Designing an antibody Fv against a bacterial DUF2442 domain-containing protein

Target sequence (residues written without a prefix): MDITHVEAIANHRLRVTFREHGSKIFDLRPYLGKGIFKELKNERYFRKVRIVRGGIEWPHQQDLSAETLYYRSVPLR

Starting Fv (heavy chain H:, light chain L:, each numbered sequentially): VH: QVQLQQSGPELVKPGASVKISCKASGYITELDTASWVKQRPGEGPEWIGRIHMDVGKSSSTGKFKDKATLTADKSSNTAYIHLSSLTSEDSAVYFCARYNALYGKDYWGQGTTLTVSS VL: DIQMTQSPASLSASVGEAVTITCRLSENVRSYLAWYQQKQGKSPQLLVYRASRLAEGVPSRFSGSGSGTQFSLKINSLQPEDFGTYYCQHHSHESYTFGGGTKLEIK

Structure prediction before any mutation:
């Protein structure tokens, strides 16, 4: 799974674009009360997401695999 | 703390198959992957492959693609490795390791010793 | 495939001494590098994750440093319980790779 674009959008969601599979929406809200993901509640920090090899990450090393993003996201609508 | 419990030791004949389990006790199943590692006596650990527990998608190295099948049972929080067509080269300790992205670290099972003996 | 070279392969040191173990990788892995201790007959035990973060319960005499392609594990003031084999380990979303190991013997 190759991610070509990631964008933080409203309500703690990500629009994730895959090279050969289009764009999908991943909802982080179920995870914001847990572990190191609590820091993602801050909207300005949430927007600092970046693409890395095999997934995405935030500056303080929260990460999600491309496979998790692909299979847990819903199609863009 | 998450605790991982693997199934007990196995003694099997060449040509048989075996299924080893790895159950996480405690709480977090979300954003969780299970990896399997083979370690022969006197050797370093060798990664076999990984399964995403919540979606059931797995991958393995080319060396193990025809040897190992990884599955998961989300309801019991248990990962499985199925090893087929066993030979003496498959005798090793097999470890599971779980990675949970919410905590950013791995947890390891105690290991399962597999002995393939004629 | 990422090649991982650990050095030294073996090492003897006395209680109270400091030692440093290094791991060099063929590719930039940013901070995705962990250090494990393994006692004979036991599972690997995590010491350091994300290059420099000490795992819970690990004594502060252990520390990790480095980024990119070169990483170090330092053990200050060695204790008798520190003997064993140490592995660097890289994980990515597609694979896990272990270094060749460093066997540490306490004199």
């Amino acid at each position: 799974m190759d991610i070509t674009h990631v964008e933080a959008i409203a309500n703690h969601r990500l629009r994730v674009t895959f090279r050969e599979h289009g764009s999908k929406i991943f909802d982080l809200r179920p995870y914001l009360g847990k572990g190191i993901f609590k820091e993602l509640k801050n909207e300005r920090y949430f927007r600092k997401v970046r693409i890395v090899r095999g997934g995405i990450e935030w500056p303080h090393q929260q990460d999600l695999s491309a496979e998790t993003l692909y299979y847990r996201s819903v199609p863009l609508r | 703390q998450v605790q991982l419990q693997q199934s007990g030791p196995e003694l099997v004949k060449p040509g048989a198959s075996v299924k080893i389990s790895c159950k996480a006790s405690g709480y977090i199943t979300e954003l969780d992957t299970a990896s399997w590692v083979k370690q022969r006596p006197g050797e370093g650990p060798e990664w076999i492959g990984r399964i995403h527990m919540d979606v059931g998608k797995s991958s393995s190295t080319g060396k193990f693609k025809d040897k190992a099948t990884l599955t998961a049972d989300k309801s019991s929080n248990t990962a499985y490795i199925h090893l087929s067509s066993l030979t003496s080269e498959d005798s090793a300790v097999y470890f599971c390791a779980r990675y949970n992205a919410l905590y950013g670290k791995d947890y390891w099972g105690q290991g399962t010793t597999l002995t393939v003996s004629s | 495939d990422i090649q991982m070279t650990q050095s030294p392969a073996s090492l003897s040191a006395s209680v109270g001494e400091a030692v440093t173990i290094t791991c060099r990788l063929s590719e930039n892995v940013r901070s995705y590098l962990a250090w494990y201790q393994q006692k004979q007959g036991k599972s690997p035990q995590l010491l350091v994750y994300r290059a420099s973060r000490l795992a819970e319960g690990v004594p502060s005499r252990f520390s990790g440093s480095g980024s990119g392609t070169q990483f170090s594990l330092k053990i200050n003031s060695l204790q008798p319980e520190d003997f064993g084999t140490y592995y660097c380990q890289h994980h990515s979303h597609e694979s896990y790779t272990f270094g060749g190991g460093t066997k540490l013997e306490i004199k």

Nothing here comes from an experiment: every structure and outcome is a computed prediction.

1. In CDR-H2, H:H52 hydrogen-bonds to and rests against the target's helical E67, while L:R53 in CDR-L2 grazes H60 and Q61. Claim: H:H52L + L:R53N binds better than the starting design. Agree or disagree? Prediction: agree, it binds better, and it becomes the working design. H:L52 keeps the packing without the hydrogen bond, and L:N53 bonds to Q61. The shorter amide may suit that glutamine, though either mutation could be responsible.

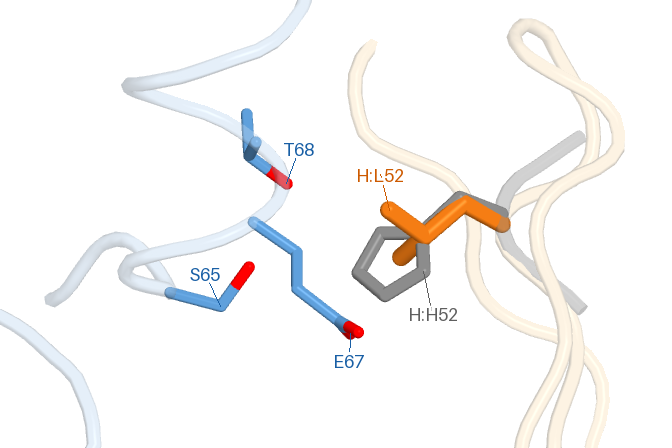
H:H52L beside target S65, E67 and T68, with the old side chain gray, the new one orange and target residues blue. Throughout, dashed lines are the polar contacts of just the one model drawn; the text follows the consensus of the predictions, so the two can differ.

2. H:D54 forms a salt bridge with R72, H:V55 meets Y71, and H:A101 brushes I36, F37 and D63. In CDR-H3, H:L102 nestles against Y31, K34 and F37, bonding backbone to backbone with I36. Is H:D54Q + H:V55M + H:A101D + H:L102N an upgrade? Prediction: no, a downgrade. The binder shifts: H:Q54 meets Y71, H:M55 meets E67, H:D101 finds no stable partner, and H:N102 trades Y31 and K34 for bonds to D63. Polar groups may suit this aromatic patch poorly.

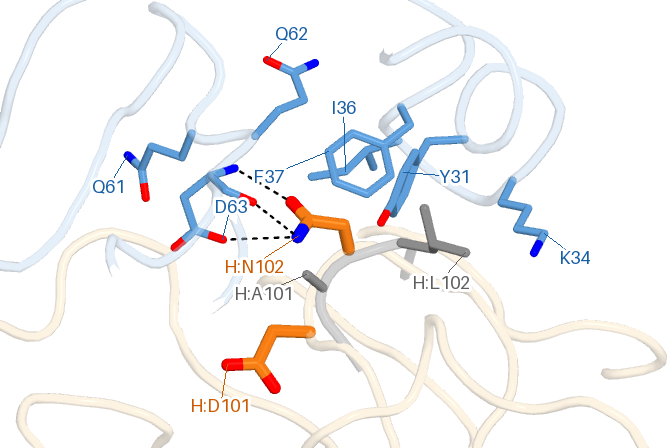
H:L102N and H:A101D near target Y31, I36, F37 and D63.

3. H:L31 in CDR-H1 touches Y31 and L64, H:L52 touches E67, H:V55 touches Y71, and H:L102 fills the aromatic patch. Does H:L31F + H:L52I + H:V55A + H:L102F gain or lose affinity? Prediction: it loses affinity. H:F31 additionally reaches F26, T68 and R72, and the others keep their partners. The contacts don't explain the loss, but a wider footprint evidently guarantees nothing.

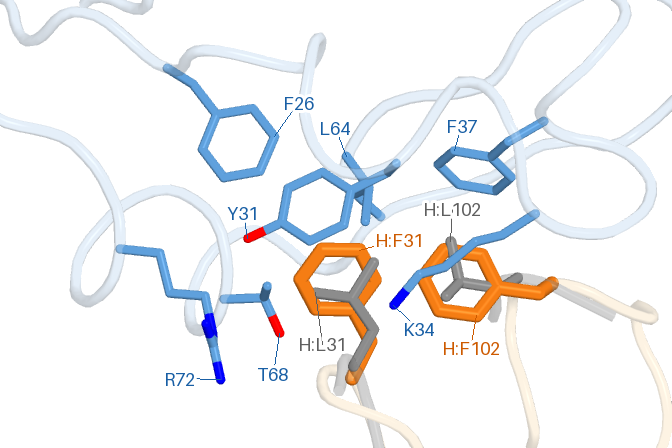
H:L102F and H:L31F among target F26, Y31, F37, L64 and R72.

4. H:L31 lies against Y31 and L64, and H:G104 hardly reaches I36. Tell me, does H:L31I + H:G104M leave binding better or worse? Prediction: neither; it looks about equal, so the working design stands. H:I31 exchanges L64 for T68 and R72, and H:M104 covers I36, but H:Y99 loses its hydrogen bond to D63. Gains and losses may cancel.

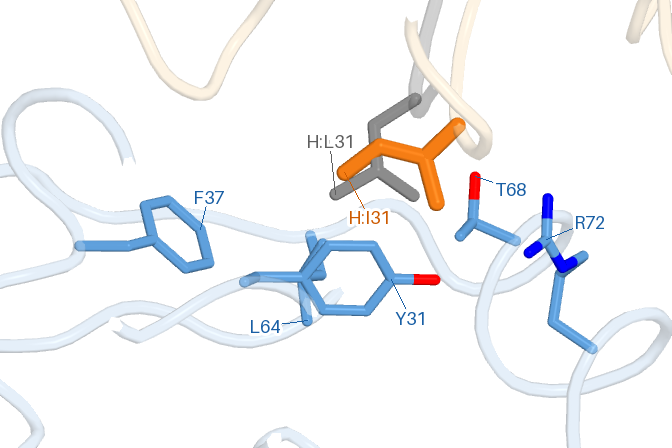
H:L31I with target Y31, L64, T68 and R72.

5. H:L52 leans on E67, H:K57 on Y71, and H:L102 on the aromatic patch. L:R30 in CDR-L1 sits near the like-charged target R50. Claim: H:L52I + H:K57M + H:L102S + L:R30K beats the working design. Agree or disagree? Prediction: disagree; it binds far worse. No reliable binding arrangement emerges, so the new contacts are unknown. One suspect is serine, which is small and polar for a site lined by rings.

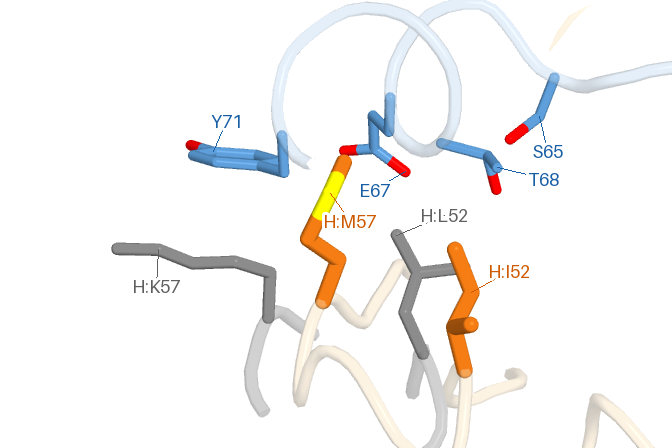
H:L52I and H:K57M overlaid on the earlier pose, near target E67 and Y71.

6. H:L31 and H:L102 both touch Y31, H:D54 pairs with R72, and H:Y103 lies over the loop residue G35. Is H:L31S + H:D54G + H:L102A + H:Y103D an upgrade? Prediction: no, a large downgrade. Again the complex cannot be modelled with confidence. Every mutation shrinks a contacting side chain, probably stripping away too much binding surface.

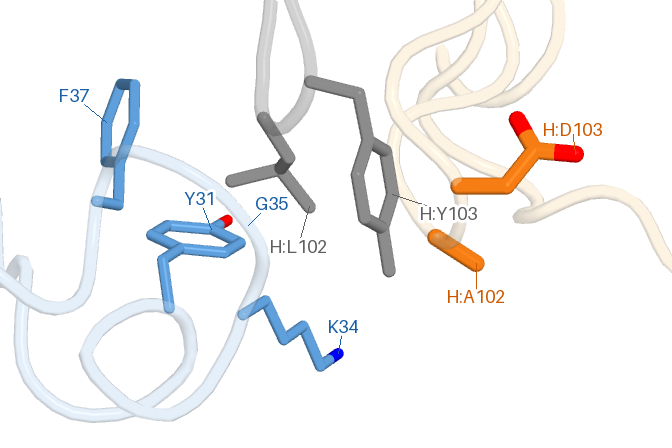
H:L102A and H:Y103D overlaid on the earlier pose, near target Y31, K34, G35 and F37.

7. H:E30 touches Y31 and forms a salt bridge with K34, H:V55 meets Y71, H:L102 spans Y31, K34 and F37, and L:R30 faces target R50. Could you tell me whether H:E30M + H:V55L + H:L102P + L:R30L gains or loses affinity? Prediction: it loses a great deal. H:M30 keeps only Y31, H:L55 adds R72, and L:L30 has no lasting contact. H:P102 retains the backbone bond but misses Y31, so incomplete filling of the patch may contribute.

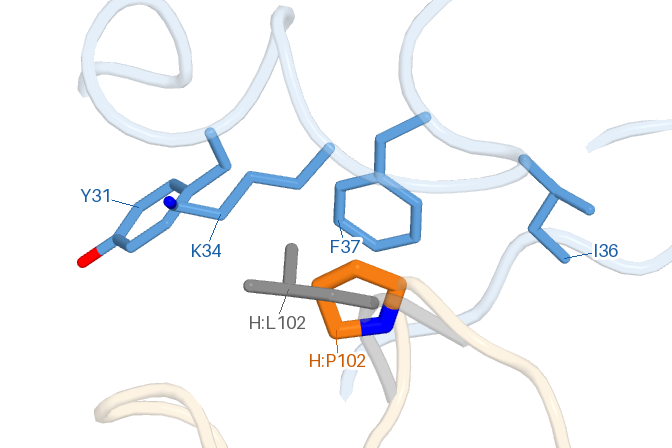
H:L102P beside target Y31, K34, I36 and F37.

8. Salt bridges join H:E30 to K34, H:R50 to E67 and L:E27 to target R53, while H:L102 occupies the aromatic patch. Does H:E30I + H:R50N + H:L102M + L:E27Y bind better or worse? Prediction: worse. H:M102 keeps leucine's partners, H:I30 touches Y31 and bonds through its backbone to R72, and H:N50 disengages. L:Y27 rests on and hydrogen-bonds to R53. Giving up these charge pairs together is a plausible cost.

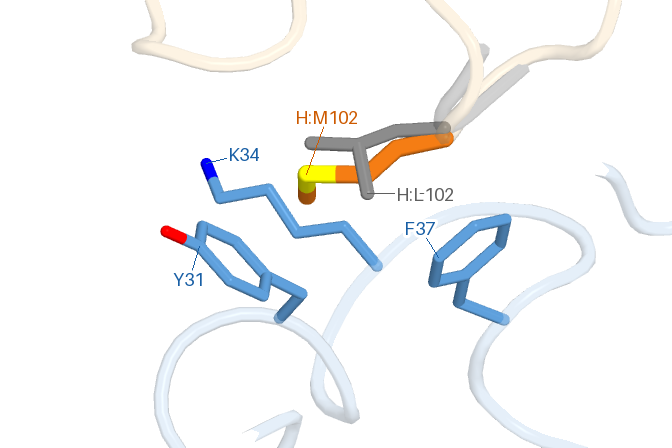
H:L102M against target Y31, K34 and F37.

9. H:R50 pairs with E67, and the framework residue L:Y49 leans on Q61. Claim: H:R50G + L:Y49N improves on the working design. Agree or disagree? Prediction: disagree; binding is about equal, and neither mutation is kept. Both positions lose their contacts, while H:L52 takes over Y71 from H:V55. The E67 salt bridge appears dispensable here, so its loss alone is unlikely to explain design 8.

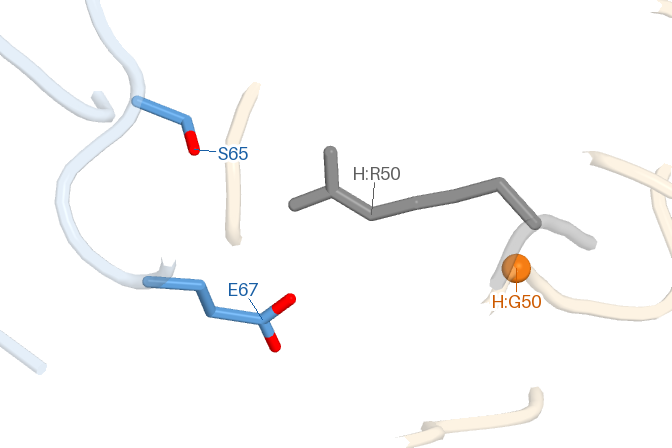
H:R50G near target S65 and E67.

10. H:L31 touches Y31 and L64, H:D54 pairs with R72, and H:V55 meets Y71. L:E94 in CDR-L3 skims target R53 and G54. Is H:L31I + H:D54E + H:V55A + L:E94R an upgrade? Prediction: no, a steep downgrade. H:I31 touches Y31 and T68, H:E54 and H:A55 keep their partners, and L:R94 meets G54. Since H:L31I was tolerated in design 4, suspicion falls on positive charge near R53, or on alanine's thinner cover of Y71.

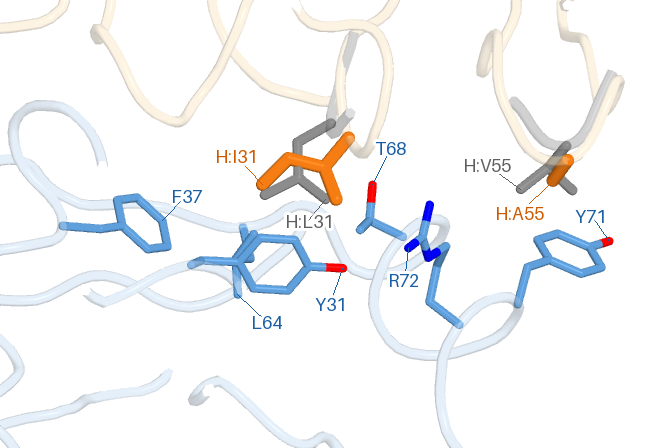
H:L31I and H:V55A with target Y31, L64, T68 and Y71.

11. H:A101 brushes I36, F37 and D63, H:Y103 covers G35, H:G104 grazes I36, and L:R30 sits near target R50. Will H:A101S + H:Y103K + H:G104V + L:R30K gain or lose affinity? Prediction: it loses heavily. H:S101 and H:K103 make only glancing contact, H:V104 meets I36, L:K30 has no steady partner, and H:Y99 releases D63. That bond also vanished harmlessly in design 4, so a lysine near target K34 may be the greater problem.

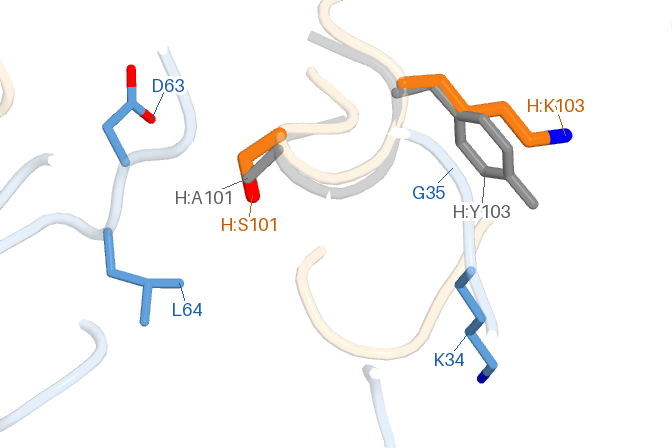
H:A101S and H:Y103K near target K34, G35, D63 and L64.

12. H:M53 has no regular partner, H:L102 sits in the aromatic patch, H:Y103 covers G35, and L:R30 faces target R50. Tell me whether H:M53P + H:L102F + H:Y103T + L:R30G binds better or worse. Prediction: better; this is the new working design. H:F102 preserves leucine's contacts, H:T103 grazes I36, and H:P53 and L:G30 stay clear. H:E30 swaps its K34 salt bridge for a hydrogen bond to Y31. Aromatic packing, a stiffer CDR-H2 and reduced repulsion could all help, but H:L102F also appeared in the weaker design 3.

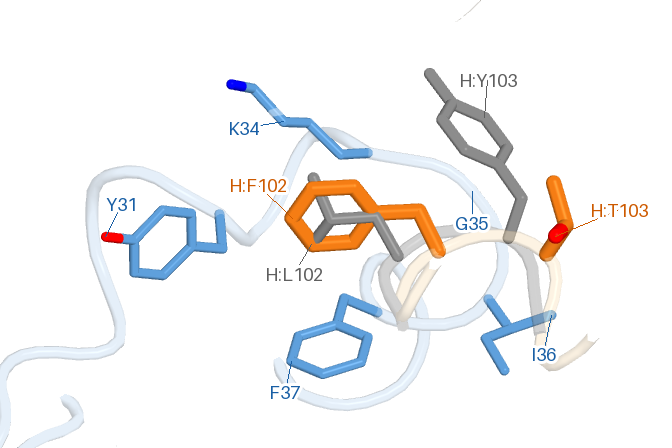
H:L102F and H:Y103T beside target Y31, K34, G35, I36 and F37.

13. H:A101 now touches F37, H:F102 fills the patch, H:G104 skims I36, and L:H93 rests on G54, D63 and S65. Claim: H:A101P + H:F102L + H:G104N + L:H93N binds better. Agree or disagree? Prediction: disagree; it is about equal, and the working design stays. H:L102 holds the same partners, while H:P101 and L:N93 touch only lightly. H:N104 meets I36 and bonds to the Q61 backbone, perhaps compensating.

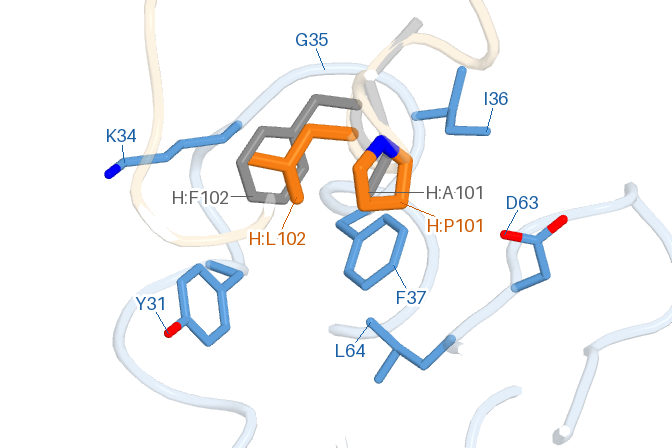
H:F102L and H:A101P near target Y31, I36, F37 and D63.

14. H:F102 contacts Y31, K34 and F37. L:Y32 in CDR-L1 lies on the strand residues V52 and E57, hydrogen-bonding to the latter. Is H:F102L + L:Y32F an upgrade? Prediction: no, a downgrade. H:L102 keeps its contacts, but L:F32 leaves E57 for V52 and D63, and H:A101 slips off F37. With leucine tolerated in design 13, a ring lacking its hydroxyl beside these acids is the likelier cause.

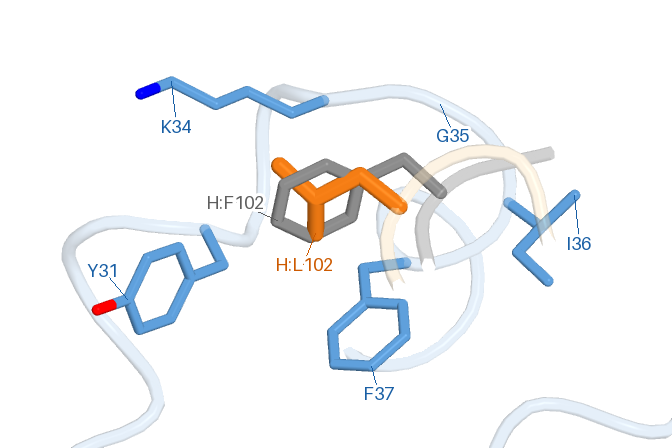
H:F102L with target Y31, K34, I36 and F37.

15. H:L31 touches Y31, and L:Y32 holds V52 and E57. Please tell me whether H:L31F + L:Y32M gains or loses affinity. Prediction: neither, so nothing is carried forward. H:F31 spreads over F26, Y31, F37, L64 and T68, while L:M32 moves to Q61. Broader hydrophobic packing may offset the lost E57 bond, or flexible methionine may simply fit better than phenylalanine did.

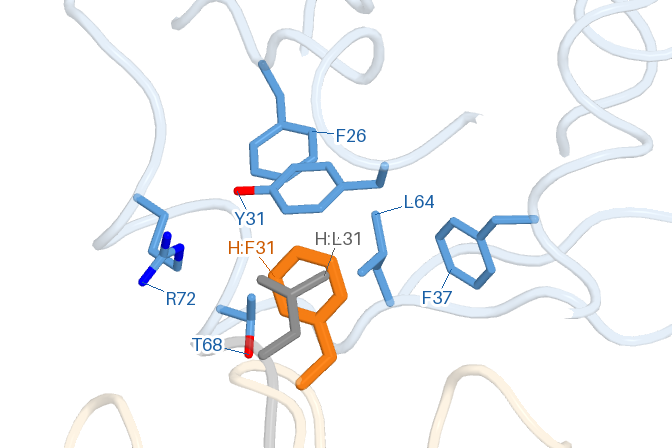
H:L31F among target F26, Y31, F37, L64 and T68.

16. H:E30 touches and hydrogen-bonds to Y31, H:D54 pairs with R72, H:A101 meets F37, and H:D106 has no stable partner. Does H:E30D + H:D54F + H:A101P + H:D106F leave binding better or worse? Prediction: better, and all are kept. H:D30 retains Y31 and engages R72 through both a salt bridge and a backbone hydrogen bond. H:F54 lies against R72, H:P101 stays on F37, and H:F106 remains off the target. The arginine now has both an acid and a ring, a plausible benefit, though no mutation is tested alone.

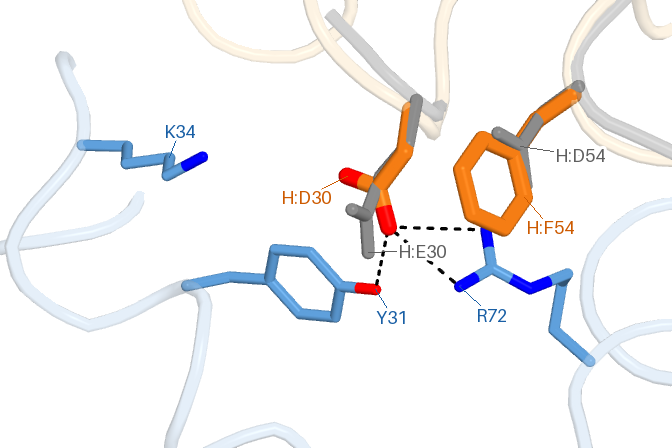
H:E30D and H:D54F with target Y31, K34 and R72.

Design 16 is the best overall, combining the mutations of designs 1, 12 and 16. Its interface is modelled confidently, and it is predicted to bind far better than the start.

Final sequence: VH: QVQLQQSGPELVKPGASVKISCKASGYITDLDTASWVKQRPGEGPEWIGRILPFVGKSSSTGKFKDKATLTADKSSNTAYIHLSSLTSEDSAVYFCARYNPFTGKFYWGQGTTLTVSS VL: DIQMTQSPASLSASVGEAVTITCRLSENVGSYLAWYQQKQGKSPQLLVYRASNLAEGVPSRFSGSGSGTQFSLKINSLQPEDFGTYYCQHHSHESYTFGGGTKLEIK

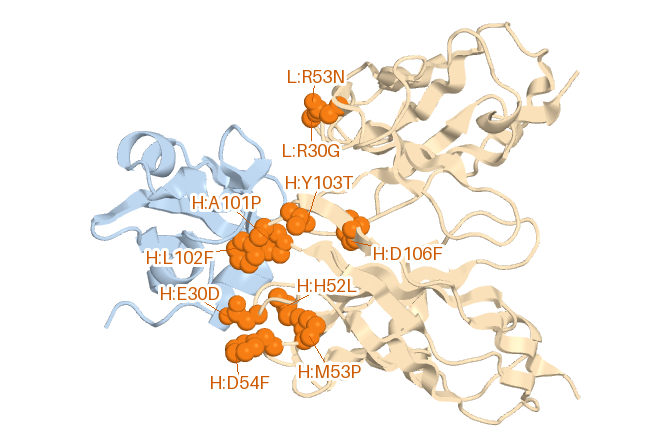
The final complex, target pale blue and binder pale orange, with side chains that differ from the start as orange spheres.

So what does this target want? The predictions favor a large hydrophobic side chain, phenylalanine or leucine, at H:102, against Y31, K34 and F37 and with its backbone bonded to I36. Nearby, H:31 accepts leucine, isoleucine or phenylalanine, and H:101 alanine or proline. Along the target's E67 to R72 stretch, they favor leucine at H:52, valine at H:55 against Y71, and aspartate at H:30 with phenylalanine at H:54 around R72. In the light chain, the best design keeps L:Y32 bonded to E57 and glutamates at L:27 and L:94 paired with target R53. The H:R50 salt bridge seems optional.

The predictions argue against small or polar residues at H:102, phenylalanine at L:32, and added positive charge near target K34 or R53. Because mutations always came in groups, these preferences are inferences about combinations, and none is proven for a single position.